The target is Streptococcus N-acetylglucosamine-1-phosphate uridyltransferase / glucosamine-1-phosphate N-acetyltransferase.

Target sequence: MSNYAIILAAGKGTRMKSDLPKVLHKVAGISMLEHVFRSVGAIQPEKTVTVVGHKAELVEEVLAGQTEFVTQSEQLGTGHAVMMTEPILEGLSGHTLVIAGDTPLITGESLKNLIDFHINHKKCGYYLDC

Starting minibinder: DDEFMEDIREVREKIEEFFEDDDEDELVFEYDEITVKIERSDDGVELTFNLPDRTVSFEFPPFDDDSDDVIDALMAIIIIVMRRRRAEEEEND

Predicted starting complex, target first:
Amino acid sequence: MSNYAIILAAGKGTRMKSDLPKVLHKVAGISMLEHVFRSVGAIQPEKTVTVVGHKAELVEEVLAGQTEFVTQSEQLGTGHAVMMTEPILEGLSGHTLVIAGDTPLITGESLKNLIDFHINHKKCGYYLDC
Amino acid sequence: DDEFMEDIREVREKIEEFFEDDDEDELVFEYDEITVKIERSDDGVELTFNLPDRTVSFEFPPFDDDSDDVIDALMAIIIIVMRRRRAEEEEND
């Protein structure tokens, strides 16, 4: 079973009047985006895709060489951002994590527990009446 | 395609009603030969497609402060899957 991850980092956010995208604001010395990316690493995805848009070059510099990027050229919301990943979703089987790049305080342990729980419930539903 | 777009509107309405109503944690419906299941909990939302030959799942941990974002994300993926299913049927017919 394959694990994939999509990180949504295309928007401005709803934060202050700063020109810096919300995902690049720092918590404990690194950006929110870096925190999310590290946490996503705990599930060991076969592929991670990061959707960028507003200030895409700044966002890309933070994760350069560590993820594939897909650009959302217009700020048309979260559904549109997810649709930009359609070519990468071709032929998917298994489990895909979809997470915002500014999700506060999400930990790799929390994501791993969530994925392991759903995998176990899927086996339970197919082979055991729980 | 007008029929496809109407189907998409109906699916979105079901999902919006599901998230407005706290009575149930699971929404299940069928489109063609695909069974679509949406499950919610305090830990987030899971979207599962049971296709004739495989199961595909998507996990959405809680988005920051906008529940409409999760509905939009769910709809985007559902549209992608439903479009691909229609394209596959046209090739097999």

Every structure and binding outcome here is computed rather than measured.

Problem: Does E59F, in the binder's fourth strand, improve or worsen binding?

Solution: It improves predicted binding and becomes the current lead. The glutamate touches target L97 and L114 and hydrogen-bonds to H118. Phenylalanine keeps the L114 contact and the backbone bonds to target T96 and V98, and probably suits these greasy surroundings better than a charge.

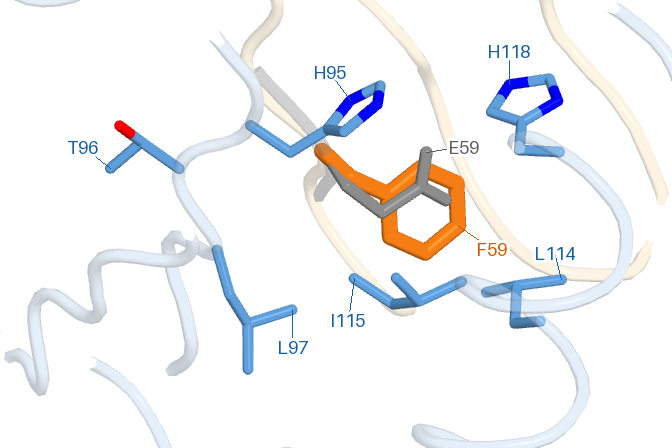
E59F beside target L97, L114 and H118, with the old side chain gray, the new one orange and target residues blue. In every panel, a dashed line is a polar contact in that particular model; the text follows the consensus of the predictions, so the two can differ.

Problem: In which direction does neighboring F58W push binding?

Solution: Sharply downward, in the prediction. The larger ring trades target L89 for I6 and V98, while binder P61, A76 and R84 each lose a contact. Its bulk may unsettle the wider fit.

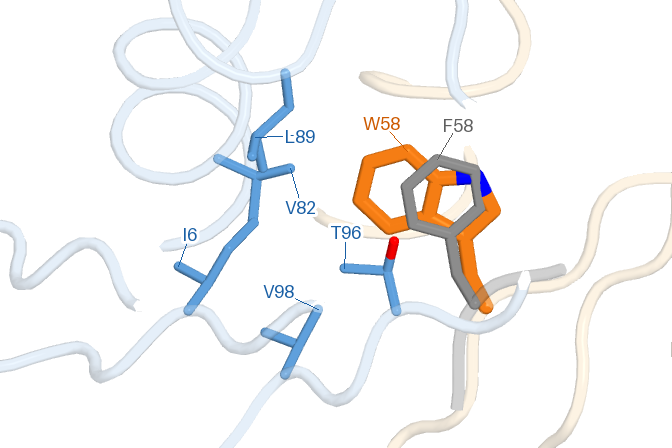
F58W with target I6, L89, T96 and V98.

Problem: Is E46L, in the third strand, affinity-enhancing, affinity-reducing or neutral?

Solution: Neutral as modelled, so the lead stands. Leucine gives up a hydrogen bond to target H118 and a salt bridge to K122, but binder D43 picks up a bond to H118, perhaps compensating.

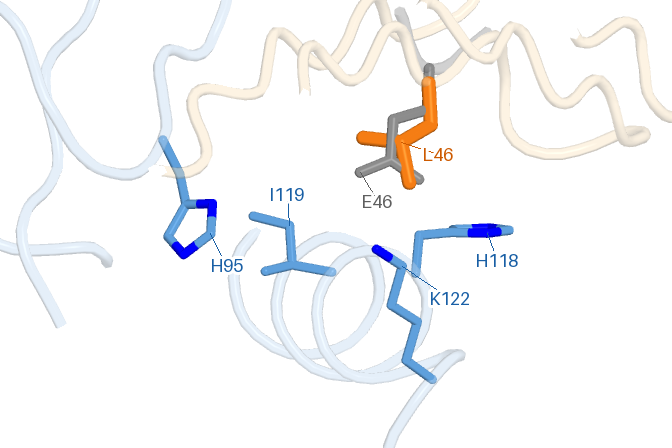
E46L with target H118, I119 and K122.

Problem: Is A76M, in the second helix, a downgrade from the current lead?

Solution: Yes, a large predicted downgrade. Alanine nestles against target G79, V82 and M83. Methionine loses V82, and binder D69 lets go of target T78, suggesting too little room between the helices for a long side chain.

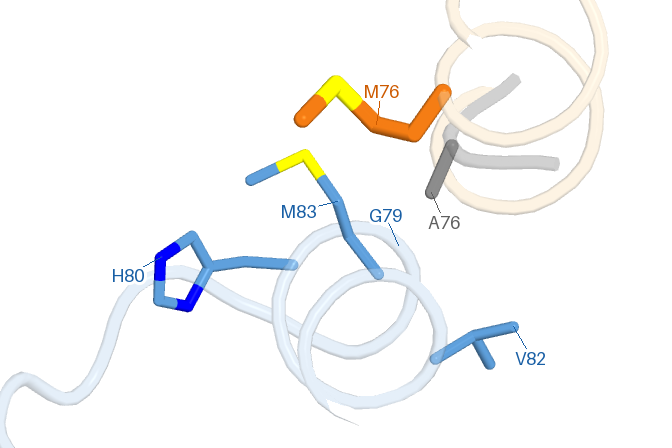
A76M with target G79, V82 and M83.

Problem: Would you expect R83Y, farther along that helix, to loosen the binder's hold?

Solution: Yes, the predicted hold loosens. Arginine forms a salt bridge with target E86, whereas uncharged tyrosine finds no lasting partner. The missing charge pair is the likely cost.

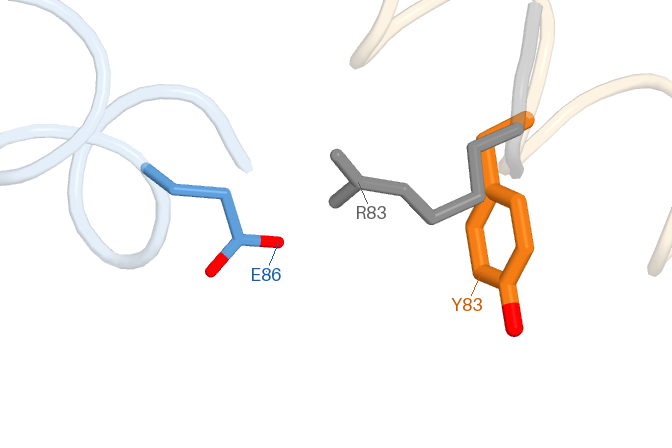
R83Y with target E86.

Problem: Do S57E, F58V and R84K together improve or worsen binding?

Solution: They improve predicted binding, and all three enter the lead. On the strand, E57 keeps its backbone pairing and swaps a hydrogen bond to target K122 for bonds to H95 and H118. The smaller V58 touches only target T96, while on the helix K84 loses arginine's contacts with target E86 and E90. The histidine bonds may help, but no mutation can be credited alone.

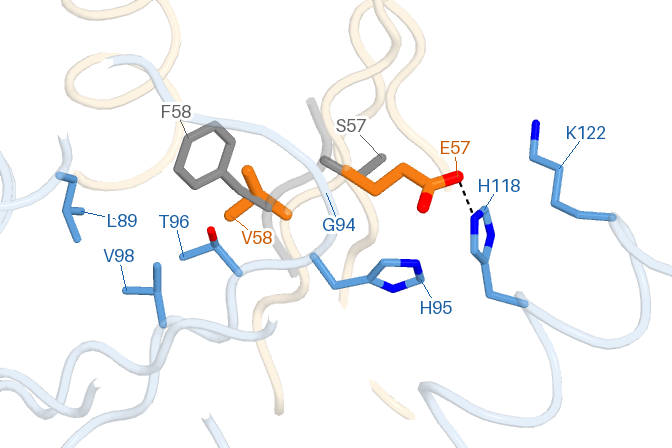
S57E and F58V with target L89, H95, T96, H118 and K122.

Problem: Which way does F60L move binding?

Solution: Essentially nowhere, by prediction, and F60 stays. Both side chains rest against target V98, so this strand position seems to need hydrophobic bulk more than an aromatic ring.

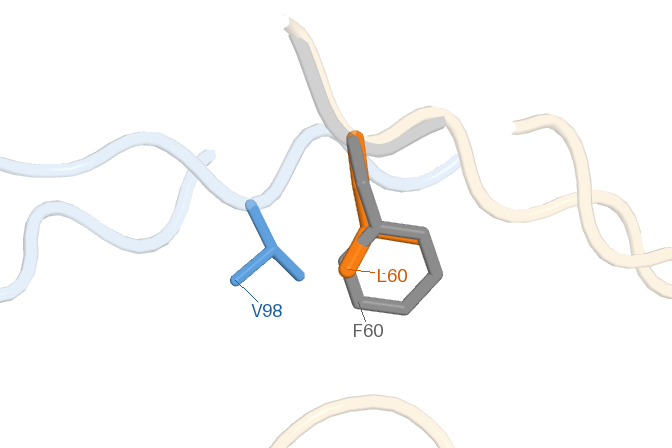
F60L with target V98.

Problem: How would you classify the effect of V56D on affinity?

Solution: Strongly affinity-reducing, as computed. This strand valine lies against target L92. Aspartate hydrogen-bonds to S93 instead, and binder I77 also loses L92. A polar bond seems poor compensation for leaving that leucine.

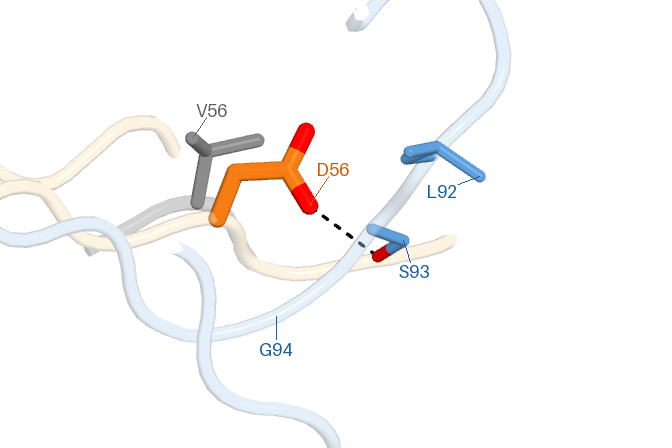
V56D with target L92, S93 and G94.

Problem: Should T48E, P61I and A73I together be considered a downgrade?

Solution: Yes, a predicted downgrade. E48 gains a salt bridge to target K122, and helix residue I73 reaches target L8, T78, V82 and V98. But the binder shifts: I61 only grazes target V98, where proline met L97, I99 and L111, and E57 loses its backbone bond to target G94. The new contacts apparently fail to offset this displacement.

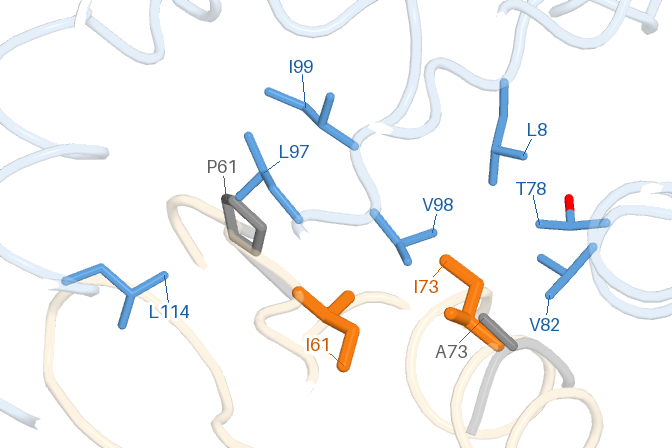
A73I and P61I with target L8, T78, V82, L97, V98 and I99.

Problem: Would F60V with D65F weaken the binder's grip?

Solution: Yes, the modelled grip weakens. Loop residue F65 reaches target A100, where aspartate had no stable contact, but V60 scarcely meets target V98. Valine may be too short, though this round cannot separate the mutations.

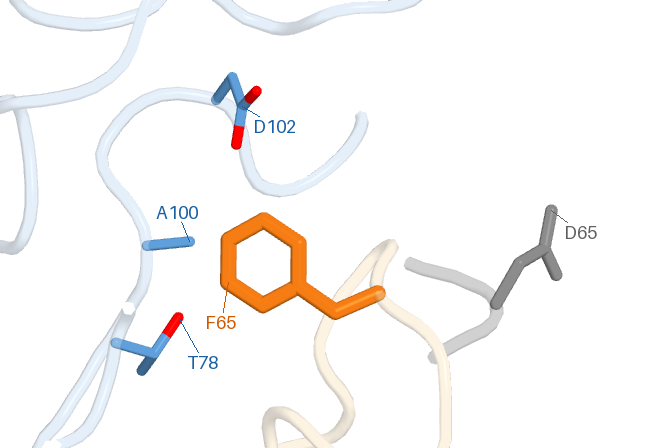
D65F with target T78, A100 and D102, the old binder laid onto the new pose.

Problem: Is binding better or worse with E57T and P61I?

Solution: Better, in the prediction, and both join the lead. T57 lies against target H95 and H118 and keeps the H118 hydrogen bond. This time I61 contacts target L97, I99 and I106 and forms backbone bonds with V98 and A100. Unlike proline, isoleucine has a backbone NH to donate, which plausibly extends the strand pairing, although the credit is shared.

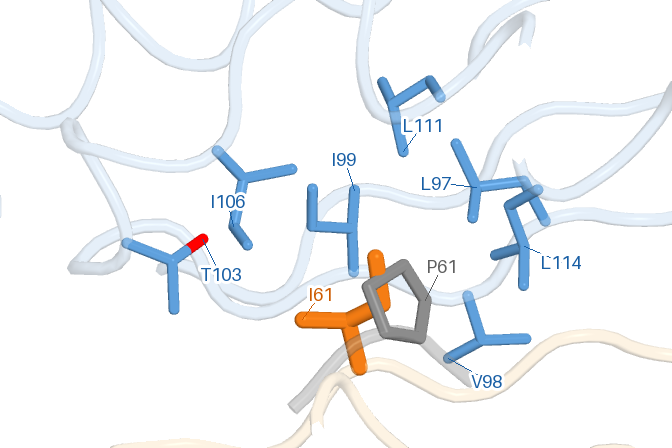
P61I with target L97, V98, I99 and I106.

Problem: In which direction do G44A and A73I push binding?

Solution: Downward, as modelled. Loop residue A44 gains target L114, and I73 presses against target T78 and V82, which alanine only brushes. Meanwhile, the bonds from binder T57 to target H118 and binder I61 to target A100 disappear, so added bulk may disturb the strand.

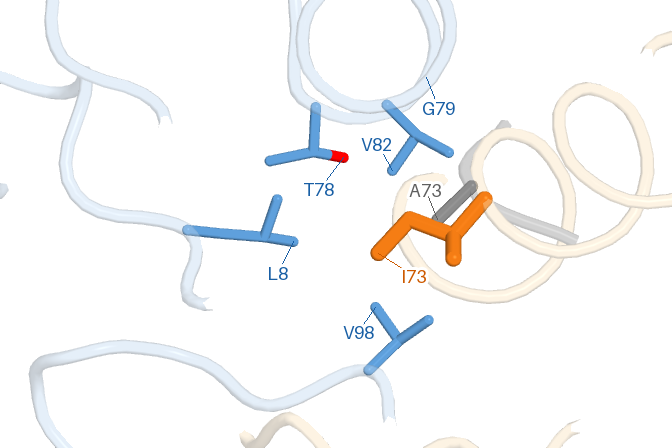
A73I with target T78, G79 and V82.

Problem: Is the P62V, D65F and D69E variant affinity-enhancing, affinity-reducing or neutral?

Solution: Affinity-reducing, by prediction. F65 contacts target L8, T78 and A100 but forfeits the salt bridge that D65 makes to target K22 in this lead. V62 makes no lasting contact, E69 slips from target T78, and T57 loses both target histidines. Any of these could contribute.

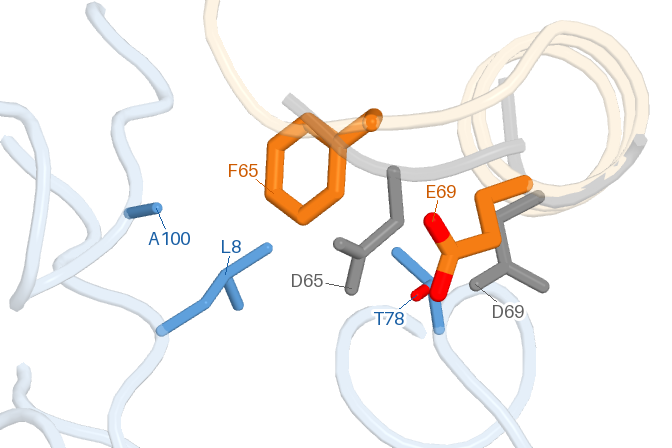
D65F and D69E with target L8, T78 and A100, the old binder laid onto the new pose.

Problem: Are R54L, D69E and I79A together a step down from the current lead?

Solution: Yes, a steep predicted drop. In the lead, binder R54 hydrogen-bonds to the backbone of target L92, D69 touches target T78, and I79 meets target M83. The variant cannot be placed reliably on the target, so contacts cannot explain the result.

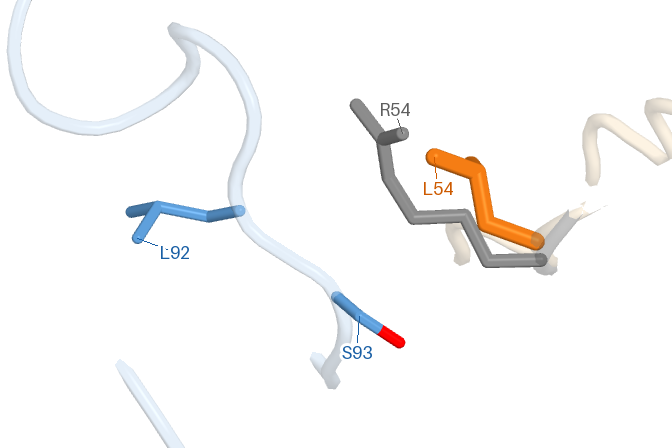
R54L with target L92 and S93.

Problem: Would you expect R54D with I61V to loosen the hold?

Solution: Yes, the computed hold loosens greatly, and the binder shifts. D54 loses arginine's contacts with target L92 and S93. V61 merely skims target V98, without isoleucine's hydrophobic contacts or backbone bonds. Both ends of the strand seem to come unanchored.

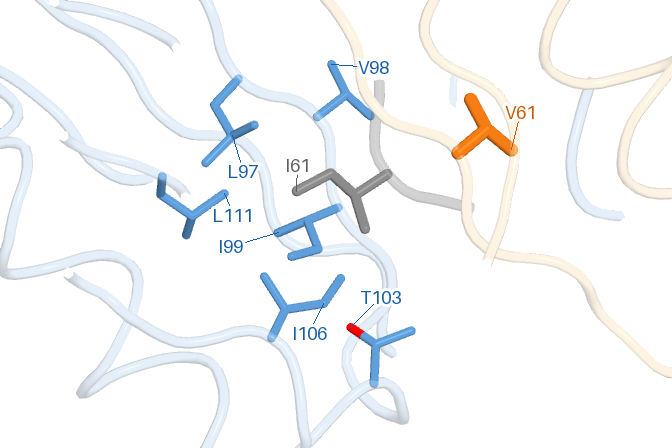
I61V with target L97, V98, I99 and I106.

Problem: Does A73I alone improve or worsen binding?

Solution: It greatly worsens predicted binding. Isoleucine again adds helix contacts, here with target L8, T78 and V82, and again the strand loses its bonds to target H118 and A100. With the mutation isolated, the likeliest reading is that bulk here compromises the strand's fit.

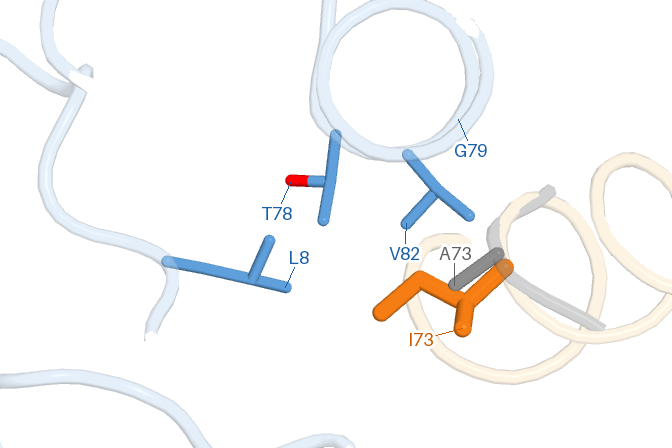
A73I with target L8, T78, G79 and V82.

The best design comes from the eleventh round. It carries S57T, F58V, E59F, P61I and R84K, and is predicted to bind far better than the start.

Final sequence: DDEFMEDIREVREKIEEFFEDDDEDELVFEYDEITVKIERSDDGVELTFNLPDRTVTVFFIPFDDDSDDVIDALMAIIIIVMRKRRAEEEEND

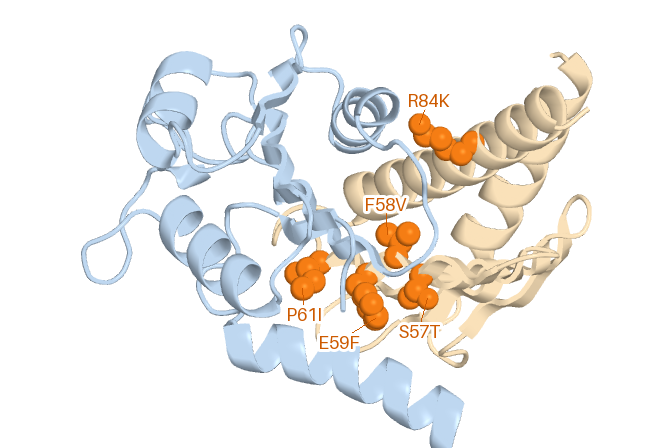
The final complex, with the target pale blue, the binder pale orange and side chains that differ from the start as orange spheres.

The predictions favor a binder strand whose positions 57, 59 and 61 pair with the target backbone from G94 to A100. Its side chains are mostly hydrophobic: V56 against target L92, F59 against L114 and I115, phenylalanine or leucine at 60 against V98, and I61 against L97, I99 and I106. Polar T57 suits target H118. Binder R54 and D65 appear worth keeping, though neither was changed alone.

On the helix, the predictions favor small residues at 73 and 76, hydrophobic I79 and I80 against target M83, and positive R83 opposite target E86. They disfavor aspartate at 56, tryptophan at 58, tyrosine at 83, and extra helix bulk that gains local contacts at the expense of the wider fit.